The target is the low molecular weight protein arginine phosphatase of a Syntrophomonadaceae bacterium.

Target sequence: MFKVLFVCTGNTCRSPMAEALLAALWQEQDNDLELKTLSAGVFTLDGMPASEEAIQVMKEYGIDISNHRSKQLTEDIIKQANLILTMTDSHRKTIMDKFPDYKSLVFTINEYIDLDGDIVDPFGRGLQAYYETAEQLKEVMAKVVEKVKREMQARS

Starting minibinder sequence: QEFPEYLDPETMQSILEQAKNATAEQARELAEKVKKYPDGPEMHNLKIILRYLVREKEKEEAQ

Computed backbone of the complex, before any changes:
């Protein structure tokens, strides 16, 4: 079981969308390898639902995240991960400082697929911003799927 | 106004813990007090958390 952990600040917007998009794309893959997705936030309250905008956007992709509940990132969560993908470089640095034993597993999403930049934060900018962020995530998750598949196949 | 000119991460965490155990009125007061601070990622999310907690506590107290 290969586990990918997505991290943003609150675990109510970007990381639940990334988690759900990767899981959906992985189910479309023709391979025997099992992948599990997780998500957490670097500064949040446990048990909050995903934002209404995130739920609405994912529903239009045919993906239901209405049962998502936020989790504060802890050692118990991070130790489960084989790969840790953050929305921004700031998130990556926070994780590396707080959990230094895991720093070799931590990348921003774009860094992992050899691109520059961060995933744009849609919060407070209206529903259209959530659509734009979700489209960005969908594009990069397709590349993440291909890289993870190659790495897992090379190891087997 | 008991809060300093700016809030560090430890103080933001303390505010969050205080709000978890607060009444709806106390949580509203905390939410109002933090509005004046400029957003960074943690402060932005603290404001979101406090608004969420106010709503949840108001529901509980209305029952």
């Amino acid at each position: 079981m290969f586990k990918v952990l997505f991290v943003c600040t609150g675990n109510t917007c970007r990381s639940p969308m990334a988690e759900a998009l990767l899981a959906a794309l992985w189910q479309e893959q023709d391979n025997d390898l099992e992948l599990k997705t997780l998500s957490a936030g670097v500064f949040t309250l446990d048990g909050m639902p995903a934002s209404e905008e995130a739920i609405q956007v994912m529903k239009e992709y045919g993906i239901d995240i209405s049962n998502h509940r936020s989790k504060q990132l802890t050692e118990d969560i991070i130790k489960q991960a084989n790969l840790i993908l953050t929305m921004t470089d700031s998130h990556r640095k926070t994780i590396m400082d707080k959990f230094p034993d895991y720093k070799s597993l931590v990348f921003t999403i774009n860094e992992y697929i050899d691109l520059d930049g961060d995933i744009v934060d849609p919060f407070g900018r209206g529903l259209q911003a959530y659509y734009e962020t979700a489209e960005q995530l969908k594009e990069v998750m397709a590349k993440v799927v291909e890289k993870v598949k190659r790495e897992m196949q090379a190891r087997s | 106004q008991e809060f300093p000119e700016y809030l560090d991460p430890e103080t933001m965490q303390s505010i969050l813990e205080q709000a978890k155990n607060a009444t709806a009125e106390q949580a509203r007061e905390l939410a109002e007090k933090v509005k004046k601070y400029p957003d960074g990622p943690e402060m932005h999310n603290l404001k979101i958390i406090l608004r969420y907690l106010v709503r949840e506590k108001e529901k509980e107290e209305a029952q």

Every structure and outcome here is a computed prediction, not a laboratory measurement.

## Mutant 1

Problem: Binder Met12 touches target Phe43, Lys20 touches target Leu45, and Tyr52 lies against target Leu45, Met48 and Pro49. What follows from tyrosine in place of Met12, arginine in place of Lys20 and glutamate in place of Tyr52?

Solution: Predicted affinity decreases sharply from that of the starting design, which remains the reference. No reliable complex emerges. Trading a ring for a charge on a nonpolar patch is one plausible cause.

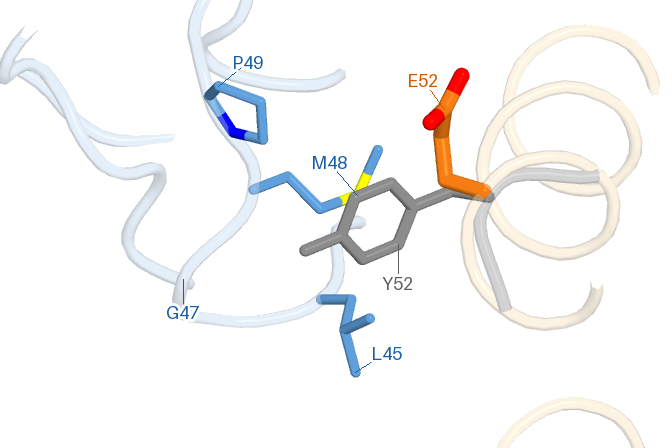
Glutamate in place of binder Tyr52, overlaid on the reference pose near target Leu45, Gly47, Met48 and Pro49, with the old side chain gray, the new one orange and target residues blue. In every panel, a dashed line is a polar contact in that particular model; the text counts only contacts that most of the models share.

## Mutant 2

Problem: Binder Pro41 grazes target Thr9, Glu42 meets target Phe43, and Ile48 meets target Phe123. How does the binder fare with arginine in place of Pro41, serine in place of Glu42 and phenylalanine in place of Ile48?

Solution: The combination is predicted to be neutral and is not kept. Binder Phe48 reaches target Met48 as well as Phe123, and binder His44 hydrogen-bonds to target Asp121. However, binder Asn45 loses its hydrogen bond to the target Phe43 backbone, so gains and losses may cancel.

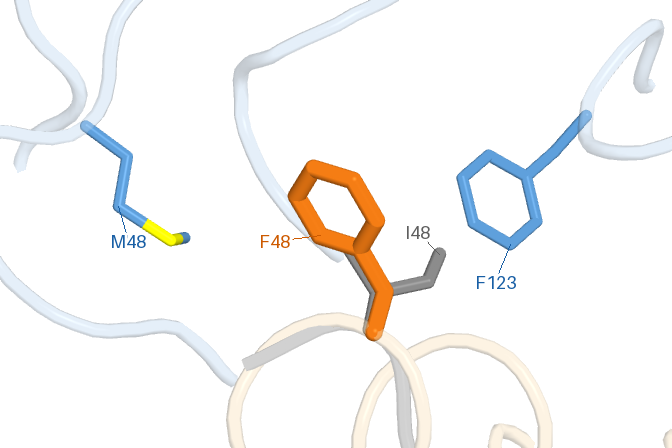
Phenylalanine in place of binder Ile48, with target Met48 and Phe123.

## Mutant 3

Problem: Binder Glu42, on helix 3, rests against target Phe43. What does isoleucine in place of Glu42 do?

Solution: Predicted affinity is essentially unchanged, and the reference stands. The isoleucine meets the same ring, which binder Ile49 now touches too. Simply removing the charge seems to offer little.

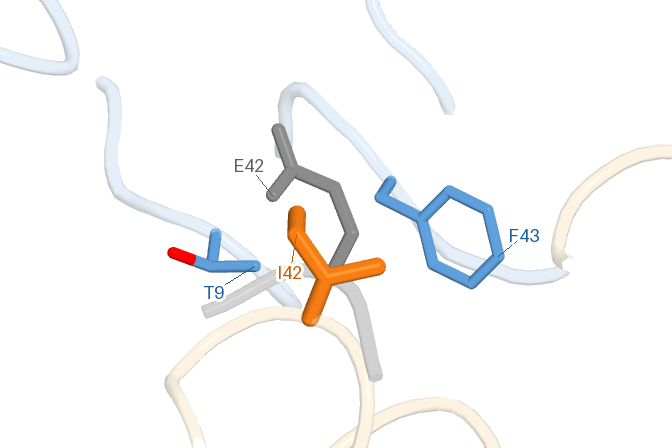
Isoleucine in place of binder Glu42, with target Thr9 and Phe43.

## Mutant 4

Problem: Binder Asn45, on helix 3, touches target Thr9 and hydrogen-bonds to the backbone of target Phe43. What is the effect of methionine in place of Asn45?

Solution: This mutant is expected to be a stronger binder and becomes the reference. Methionine gives up the hydrogen bond but fits against target Thr9, Gly10 and Phe43. Its long, flexible, nonpolar side chain probably fills the space between these loops better.

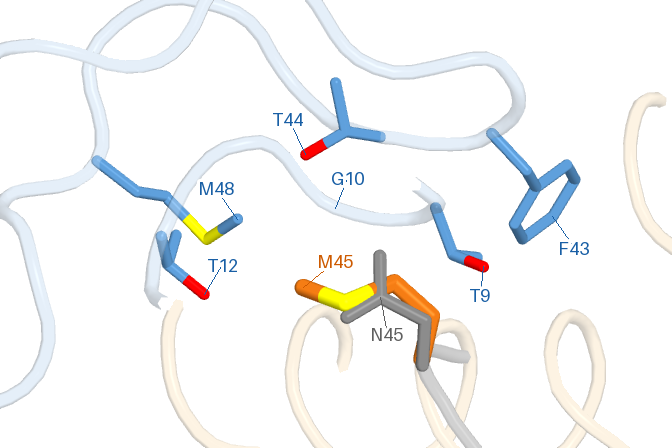
Methionine in place of binder Asn45, with target Thr9, Gly10, Thr12, Phe43, Thr44 and Met48.

## Mutant 5

Problem: Binder Leu16 contacts target Phe43, Ile48 contacts target Phe123, and Ile49 contacts target Thr44, Leu45 and Met48. What happens with glutamate in place of Leu16, valine in place of Ile48 and phenylalanine in place of Ile49?

Solution: The changes are predicted to be strongly deleterious and are dropped. The binder sits differently, with all three positions out of steady contact. A charge beside target Phe43 or excess bulk at binder position 49 could be responsible.

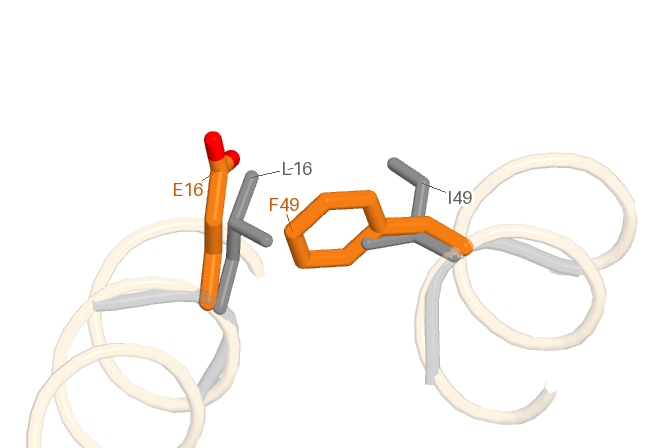
Phenylalanine in place of binder Ile49 and glutamate in place of Leu16, with the reference overlaid on the mutant's pose and no target residue near enough to draw.

## Mutant 6

Problem: Binder Met12, His44 and Leu53 touch target Phe43, Phe123 and Leu45, respectively. What comes of threonine in place of Met12 and alanine in place of both His44 and Leu53?

Solution: A much weaker binder is expected, so the reference holds. Binder Thr12 still meets target Phe43, but Ala44 only brushes target Phe123 and Ala53 loses contact. Despite small gains elsewhere, the shorter side chains probably cover too little nonpolar surface.

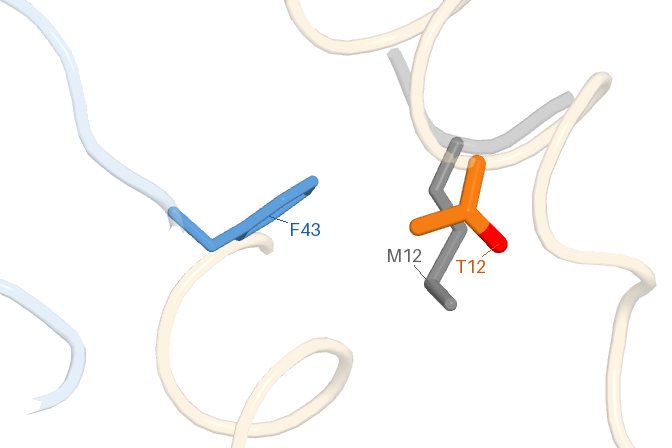
Threonine in place of binder Met12, with target Phe43.

## Mutant 7

Problem: Binder Leu7 and Gly40 lie in loops without steady target contact, while Glu42 touches target Phe43. What results from proline in place of Leu7, threonine in place of Gly40 and phenylalanine in place of Glu42?

Solution: Predicted affinity increases, and all three changes enter the reference. Binder Phe42 spans target Thr9, Val42 and Phe43, while the loop residues still make no steady contact. The ring's broad nonpolar face is the likeliest reason, though effects of the loop changes cannot be excluded.

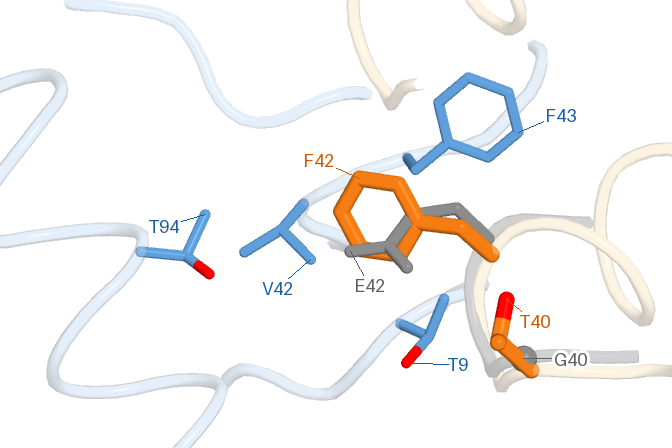
Phenylalanine in place of binder Glu42 and threonine in place of Gly40, with target Thr9, Val42, Phe43 and Thr94.

## Mutant 8

Problem: Binder Leu16 meets target Phe43, Ile48 meets target Phe123, and Tyr52 covers target Leu45, Met48 and Pro49. How do lysine in place of Leu16, glutamate in place of Ile48 and tryptophan in place of Tyr52 perform?

Solution: Together they are predicted to be neutral, and none is kept. Binder Lys16 touches target Phe43 and Leu45 and hydrogen-bonds to the target Thr44 backbone. Binder Glu48 stays on target Phe123, and Trp52 adds target Gly47. The extra contacts bring no evident advantage.

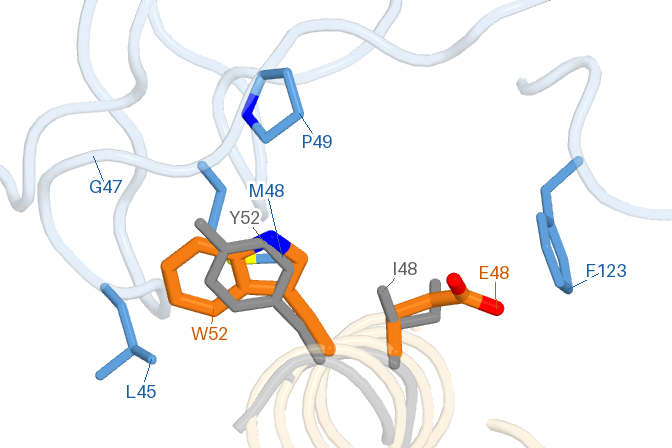
Tryptophan in place of binder Tyr52 and glutamate in place of Ile48, with target Leu45, Gly47, Met48, Pro49 and Phe123.

## Mutant 9

Problem: Binder Met12 and Leu16 both touch target Phe43, and His44 touches target Phe123. What about leucine in place of Met12, lysine in place of Leu16 and arginine in place of His44?

Solution: Predicted affinity stays about level, and the reference is retained. All three keep their partners. Binder Lys16 also hydrogen-bonds to the target Thr44 backbone, and Arg44 forms a salt bridge with target Asp121, while Gln13 leaves target Phe43. The new polar bonds may only repay the cost of displacing water.

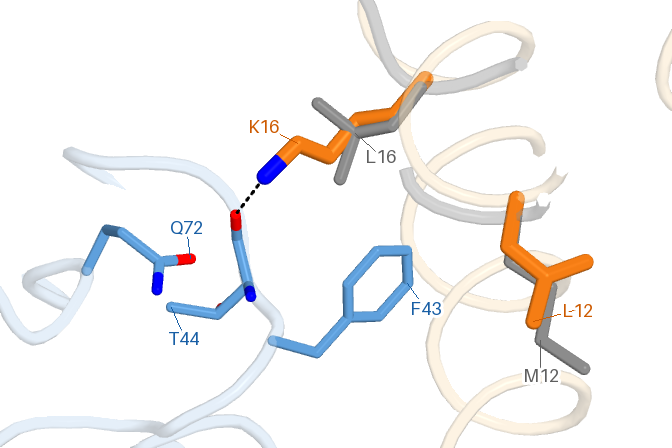
Lysine in place of binder Leu16 and leucine in place of Met12, with target Phe43, Thr44 and Gln72.

## Mutant 10

Problem: Binder Met12 touches target Phe43, Met45 nestles among target Thr9, Gly10, Phe43 and Met48, and Tyr52 covers target Leu45, Met48 and Pro49. What follows from lysine in place of Met12 and phenylalanine in place of both Met45 and Tyr52?

Solution: The mutant is expected to be a far weaker binder and is set aside. Its placement is uncertain. A rigid ring may not fit at binder position 45, but the other changes could share the blame.

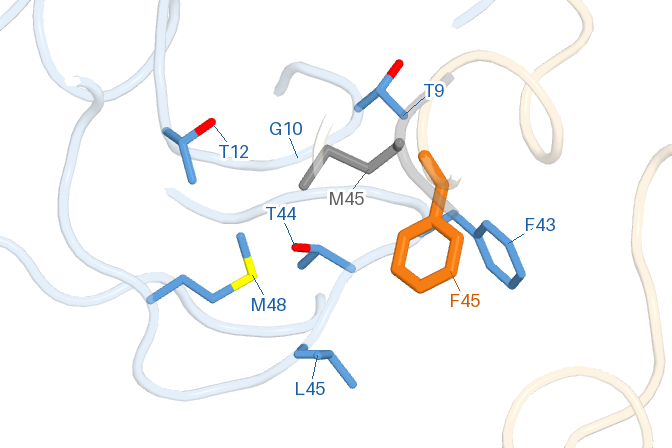
Phenylalanine in place of binder Met45, with target Thr9, Gly10, Thr12, Phe43, Thr44, Leu45 and Met48.

## Mutant 11

Problem: Binder Gln13 touches target Phe43, Lys20 touches target Leu45, and Ile49 touches target Thr44, Leu45 and Met48. What happens with methionine in place of Gln13, phenylalanine in place of Lys20 and valine in place of Ile49?

Solution: Predicted affinity decreases steeply, and the changes are discarded. The binder shifts, bringing Met13 and Phe20 to target Phe123 while Val49 loses contact. New nonpolar surface on helix 1, combined with a smaller residue at position 49, may encourage this other arrangement.

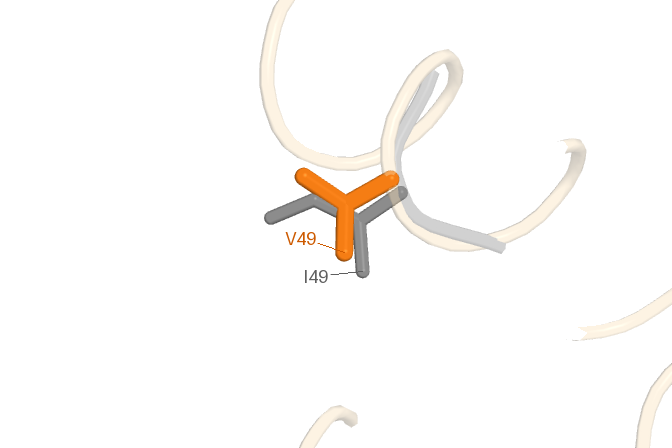
Valine in place of binder Ile49, with the reference overlaid on the mutant's pose and no target residue near enough to draw.

## Mutant 12

Problem: Binder Phe42 spans target Thr9, Val42 and Phe43, Leu46 meets target Phe43, and Ile48 meets target Phe123. What comes of asparagine in place of Phe42, phenylalanine in place of Leu46 and glutamine in place of Ile48?

Solution: This set is predicted to be highly deleterious and is not adopted. Binder Asn42 retains only target Phe43. Binder Phe46 and Gln48 keep their partners, but Leu16 leaves target Phe43 and Tyr52 leaves target Leu45. Both the lost ring and crowding at position 46 may contribute.

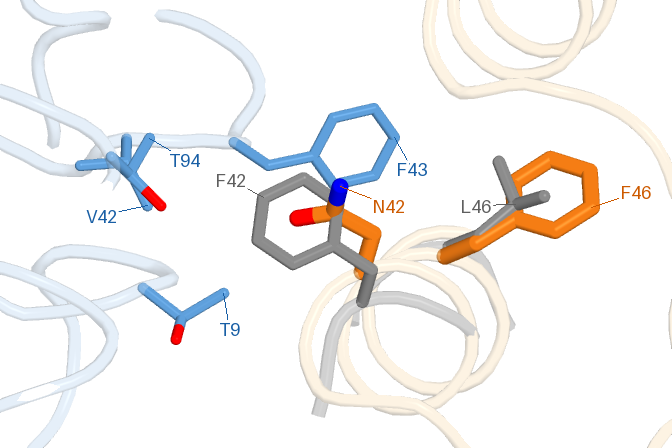
Asparagine in place of binder Phe42 and phenylalanine in place of Leu46, with target Thr9, Val42, Phe43 and Thr94.

## Mutant 13

Problem: Binder Tyr52 lies against target Leu45, Met48 and Pro49. What does tryptophan in place of Tyr52 do alone?

Solution: Predicted affinity decreases, so tyrosine stays. Tryptophan touches target Gly47 and Met48 but misses Leu45 and Pro49. It kept those contacts in mutant 8, so the larger ring's fit apparently depends on the accompanying changes.

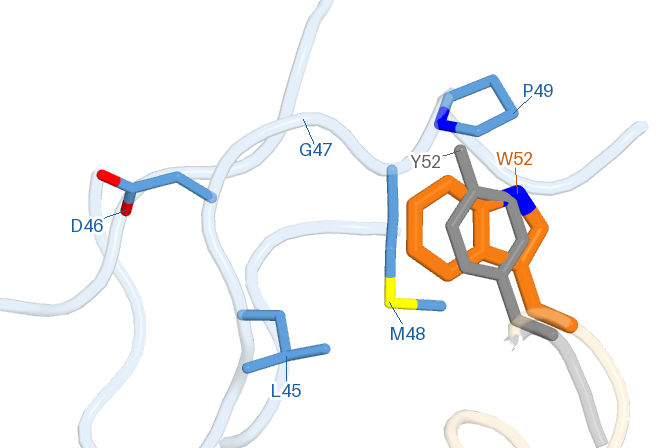
Tryptophan in place of binder Tyr52, with target Leu45, Asp46, Gly47, Met48 and Pro49.

## Mutant 14

Problem: Binder Phe42 contacts target Thr9, Val42 and Phe43, while Ile49 and Tyr52 share the target stretch from Thr44 to Pro49. How does the binder fare with tryptophan in place of Phe42, valine in place of Ile49 and glutamate in place of Tyr52?

Solution: It is expected to be a much weaker binder, leaving the reference as it is. No dependable pose is found. As in mutant 1, glutamate may poorly suit the nonpolar patch, which valine would expose further.

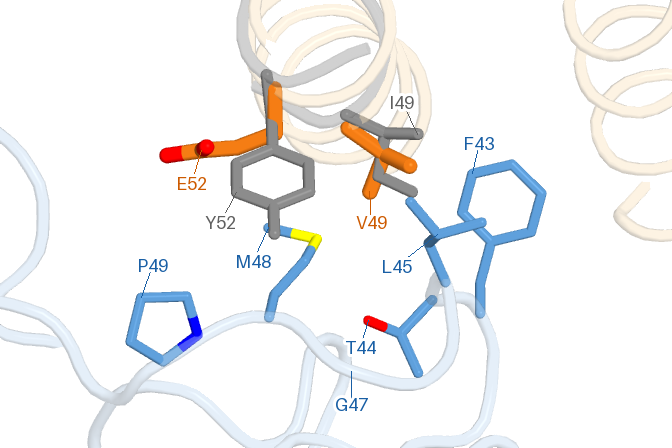
Valine in place of binder Ile49 and glutamate in place of Tyr52, overlaid on the reference pose near target Phe43, Thr44, Leu45, Gly47, Met48 and Pro49.

## Mutant 15

Problem: Binder Ile48 rests on target Phe123. What is the effect of glutamate in place of Ile48 by itself?

Solution: The change is predicted to be neutral and is not carried forward. Glutamate still touches the ring, perhaps through its methylene groups while its charge stays in water.

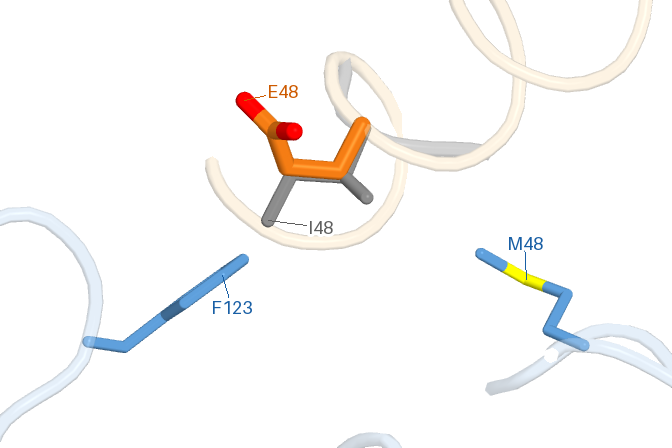
Glutamate in place of binder Ile48, with target Met48 and Phe123.

## Mutant 16

Problem: Binder Leu16 and Leu46 touch target Phe43, and Leu53 touches target Leu45. What results from tryptophan in place of Leu16, valine in place of Leu46 and alanine in place of Leu53?

Solution: A large decrease in affinity is predicted, and the reference stands. The model cannot place the binder with confidence. Enlarging one leucine while shortening the others probably spoils the fit around target Phe43 and Leu45.

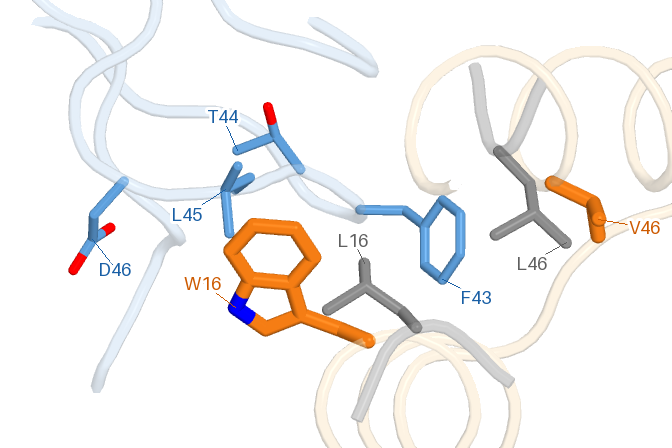
Tryptophan in place of binder Leu16 and valine in place of Leu46, overlaid on the reference pose near target Phe43, Thr44, Leu45 and Asp46.

## Mutant 17

Problem: Binder Leu16, on helix 1, contacts target Phe43. What happens with methionine in place of Leu16?

Solution: Predicted affinity hardly moves, and leucine is retained. Methionine lightly brushes target Phe43, Thr44 and Leu45, and this looser, wider contact seems to serve about as well.

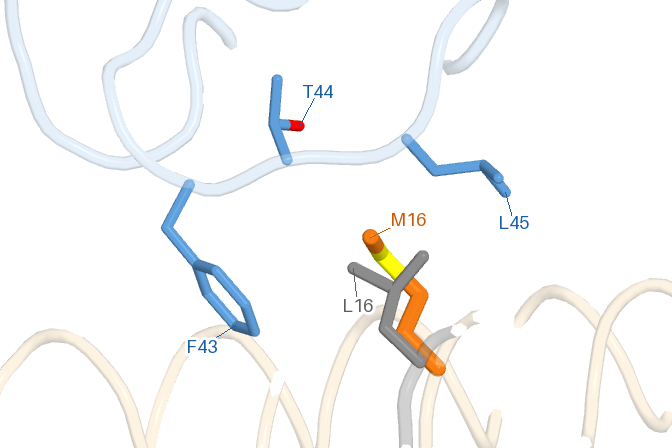
Methionine in place of binder Leu16, with target Phe43, Thr44 and Leu45.

## Mutant 18

Problem: Binder Met45 sits among target Thr9, Gly10, Phe43 and Met48. What does leucine in place of Met45 do?

Solution: This change is predicted to be strongly deleterious, so methionine stays. Leucine keeps target Thr9, Gly10 and Phe43 but trades Met48 for Phe123, and binder Leu16 comes off target Phe43. Both side chains are nonpolar, so leucine's shorter, branched shape is the likely cause.

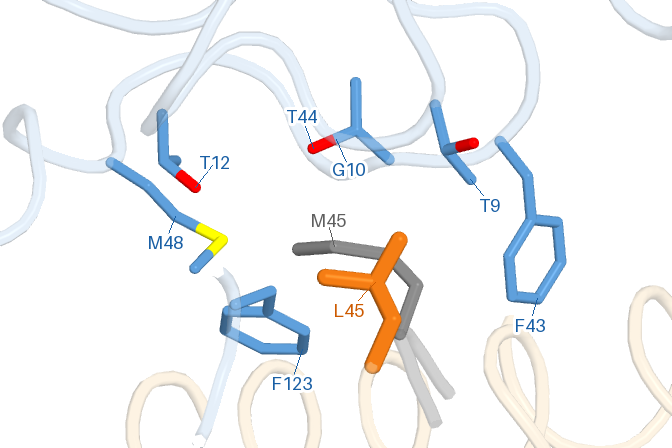
Leucine in place of binder Met45, with target Thr9, Gly10, Thr12, Phe43, Thr44, Met48 and Phe123.

## Mutant 19

Problem: Binder Gln13 meets target Phe43, Lys20 meets target Leu45, and Tyr52 covers target Leu45, Met48 and Pro49. What follows from serine in place of Gln13, glutamine in place of Lys20 and lysine in place of Tyr52?

Solution: Predicted affinity decreases greatly, and the changes are dropped. No trustworthy complex emerges. Losing the tyrosine ring is again a plausible cause, though it is not isolated here.

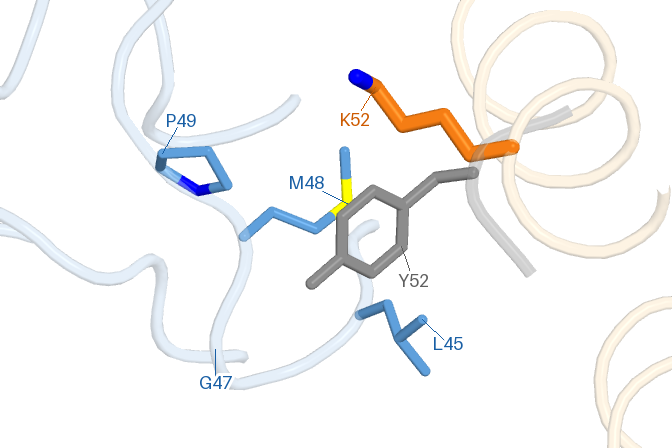
Lysine in place of binder Tyr52, with target Leu45, Gly47, Met48 and Pro49.

## What the predictions favor

The best design is mutant 7, which carries Pro7, Thr40, Phe42 and Met45. It has a confidently modelled interface and is expected to be a stronger binder than the starting design.

Final sequence: QEFPEYPDPETMQSILEQAKNATAEQARELAEKVKKYPDTPFMHMLKIILRYLVREKEKEEAQ

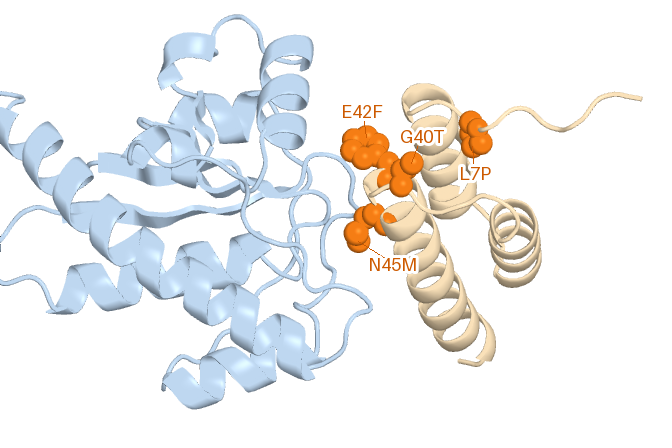
The final complex, with the target pale blue, the binder pale orange and side chains that differ from the start as orange spheres.

The predictions favor close nonpolar contact with the target's loops, mainly from binder helix 3. The clearest preference is a slender, flexible methionine at binder position 45, against target Thr9, Gly10, Phe43 and Met48. Phenylalanine at position 42 appears to suit target Thr9, Val42 and Phe43, and tyrosine at 52 suits target Leu45, Met48 and Pro49. Binder Leu46, Ile49 and Leu53 look worth keeping, though they were changed only in combinations.

Other binder positions are more forgiving. Position 16 accepts methionine, or lysine in combination, and position 48 accepts glutamate. Added polar bonds to target Thr44 or Asp121 come with no net predicted gain.

The predictions argue against leucine at binder position 45 and tryptophan alone at 52. Less directly, they discourage a ring at 45, a charge at 52, resizing Ile49 and trimming Leu53 to alanine.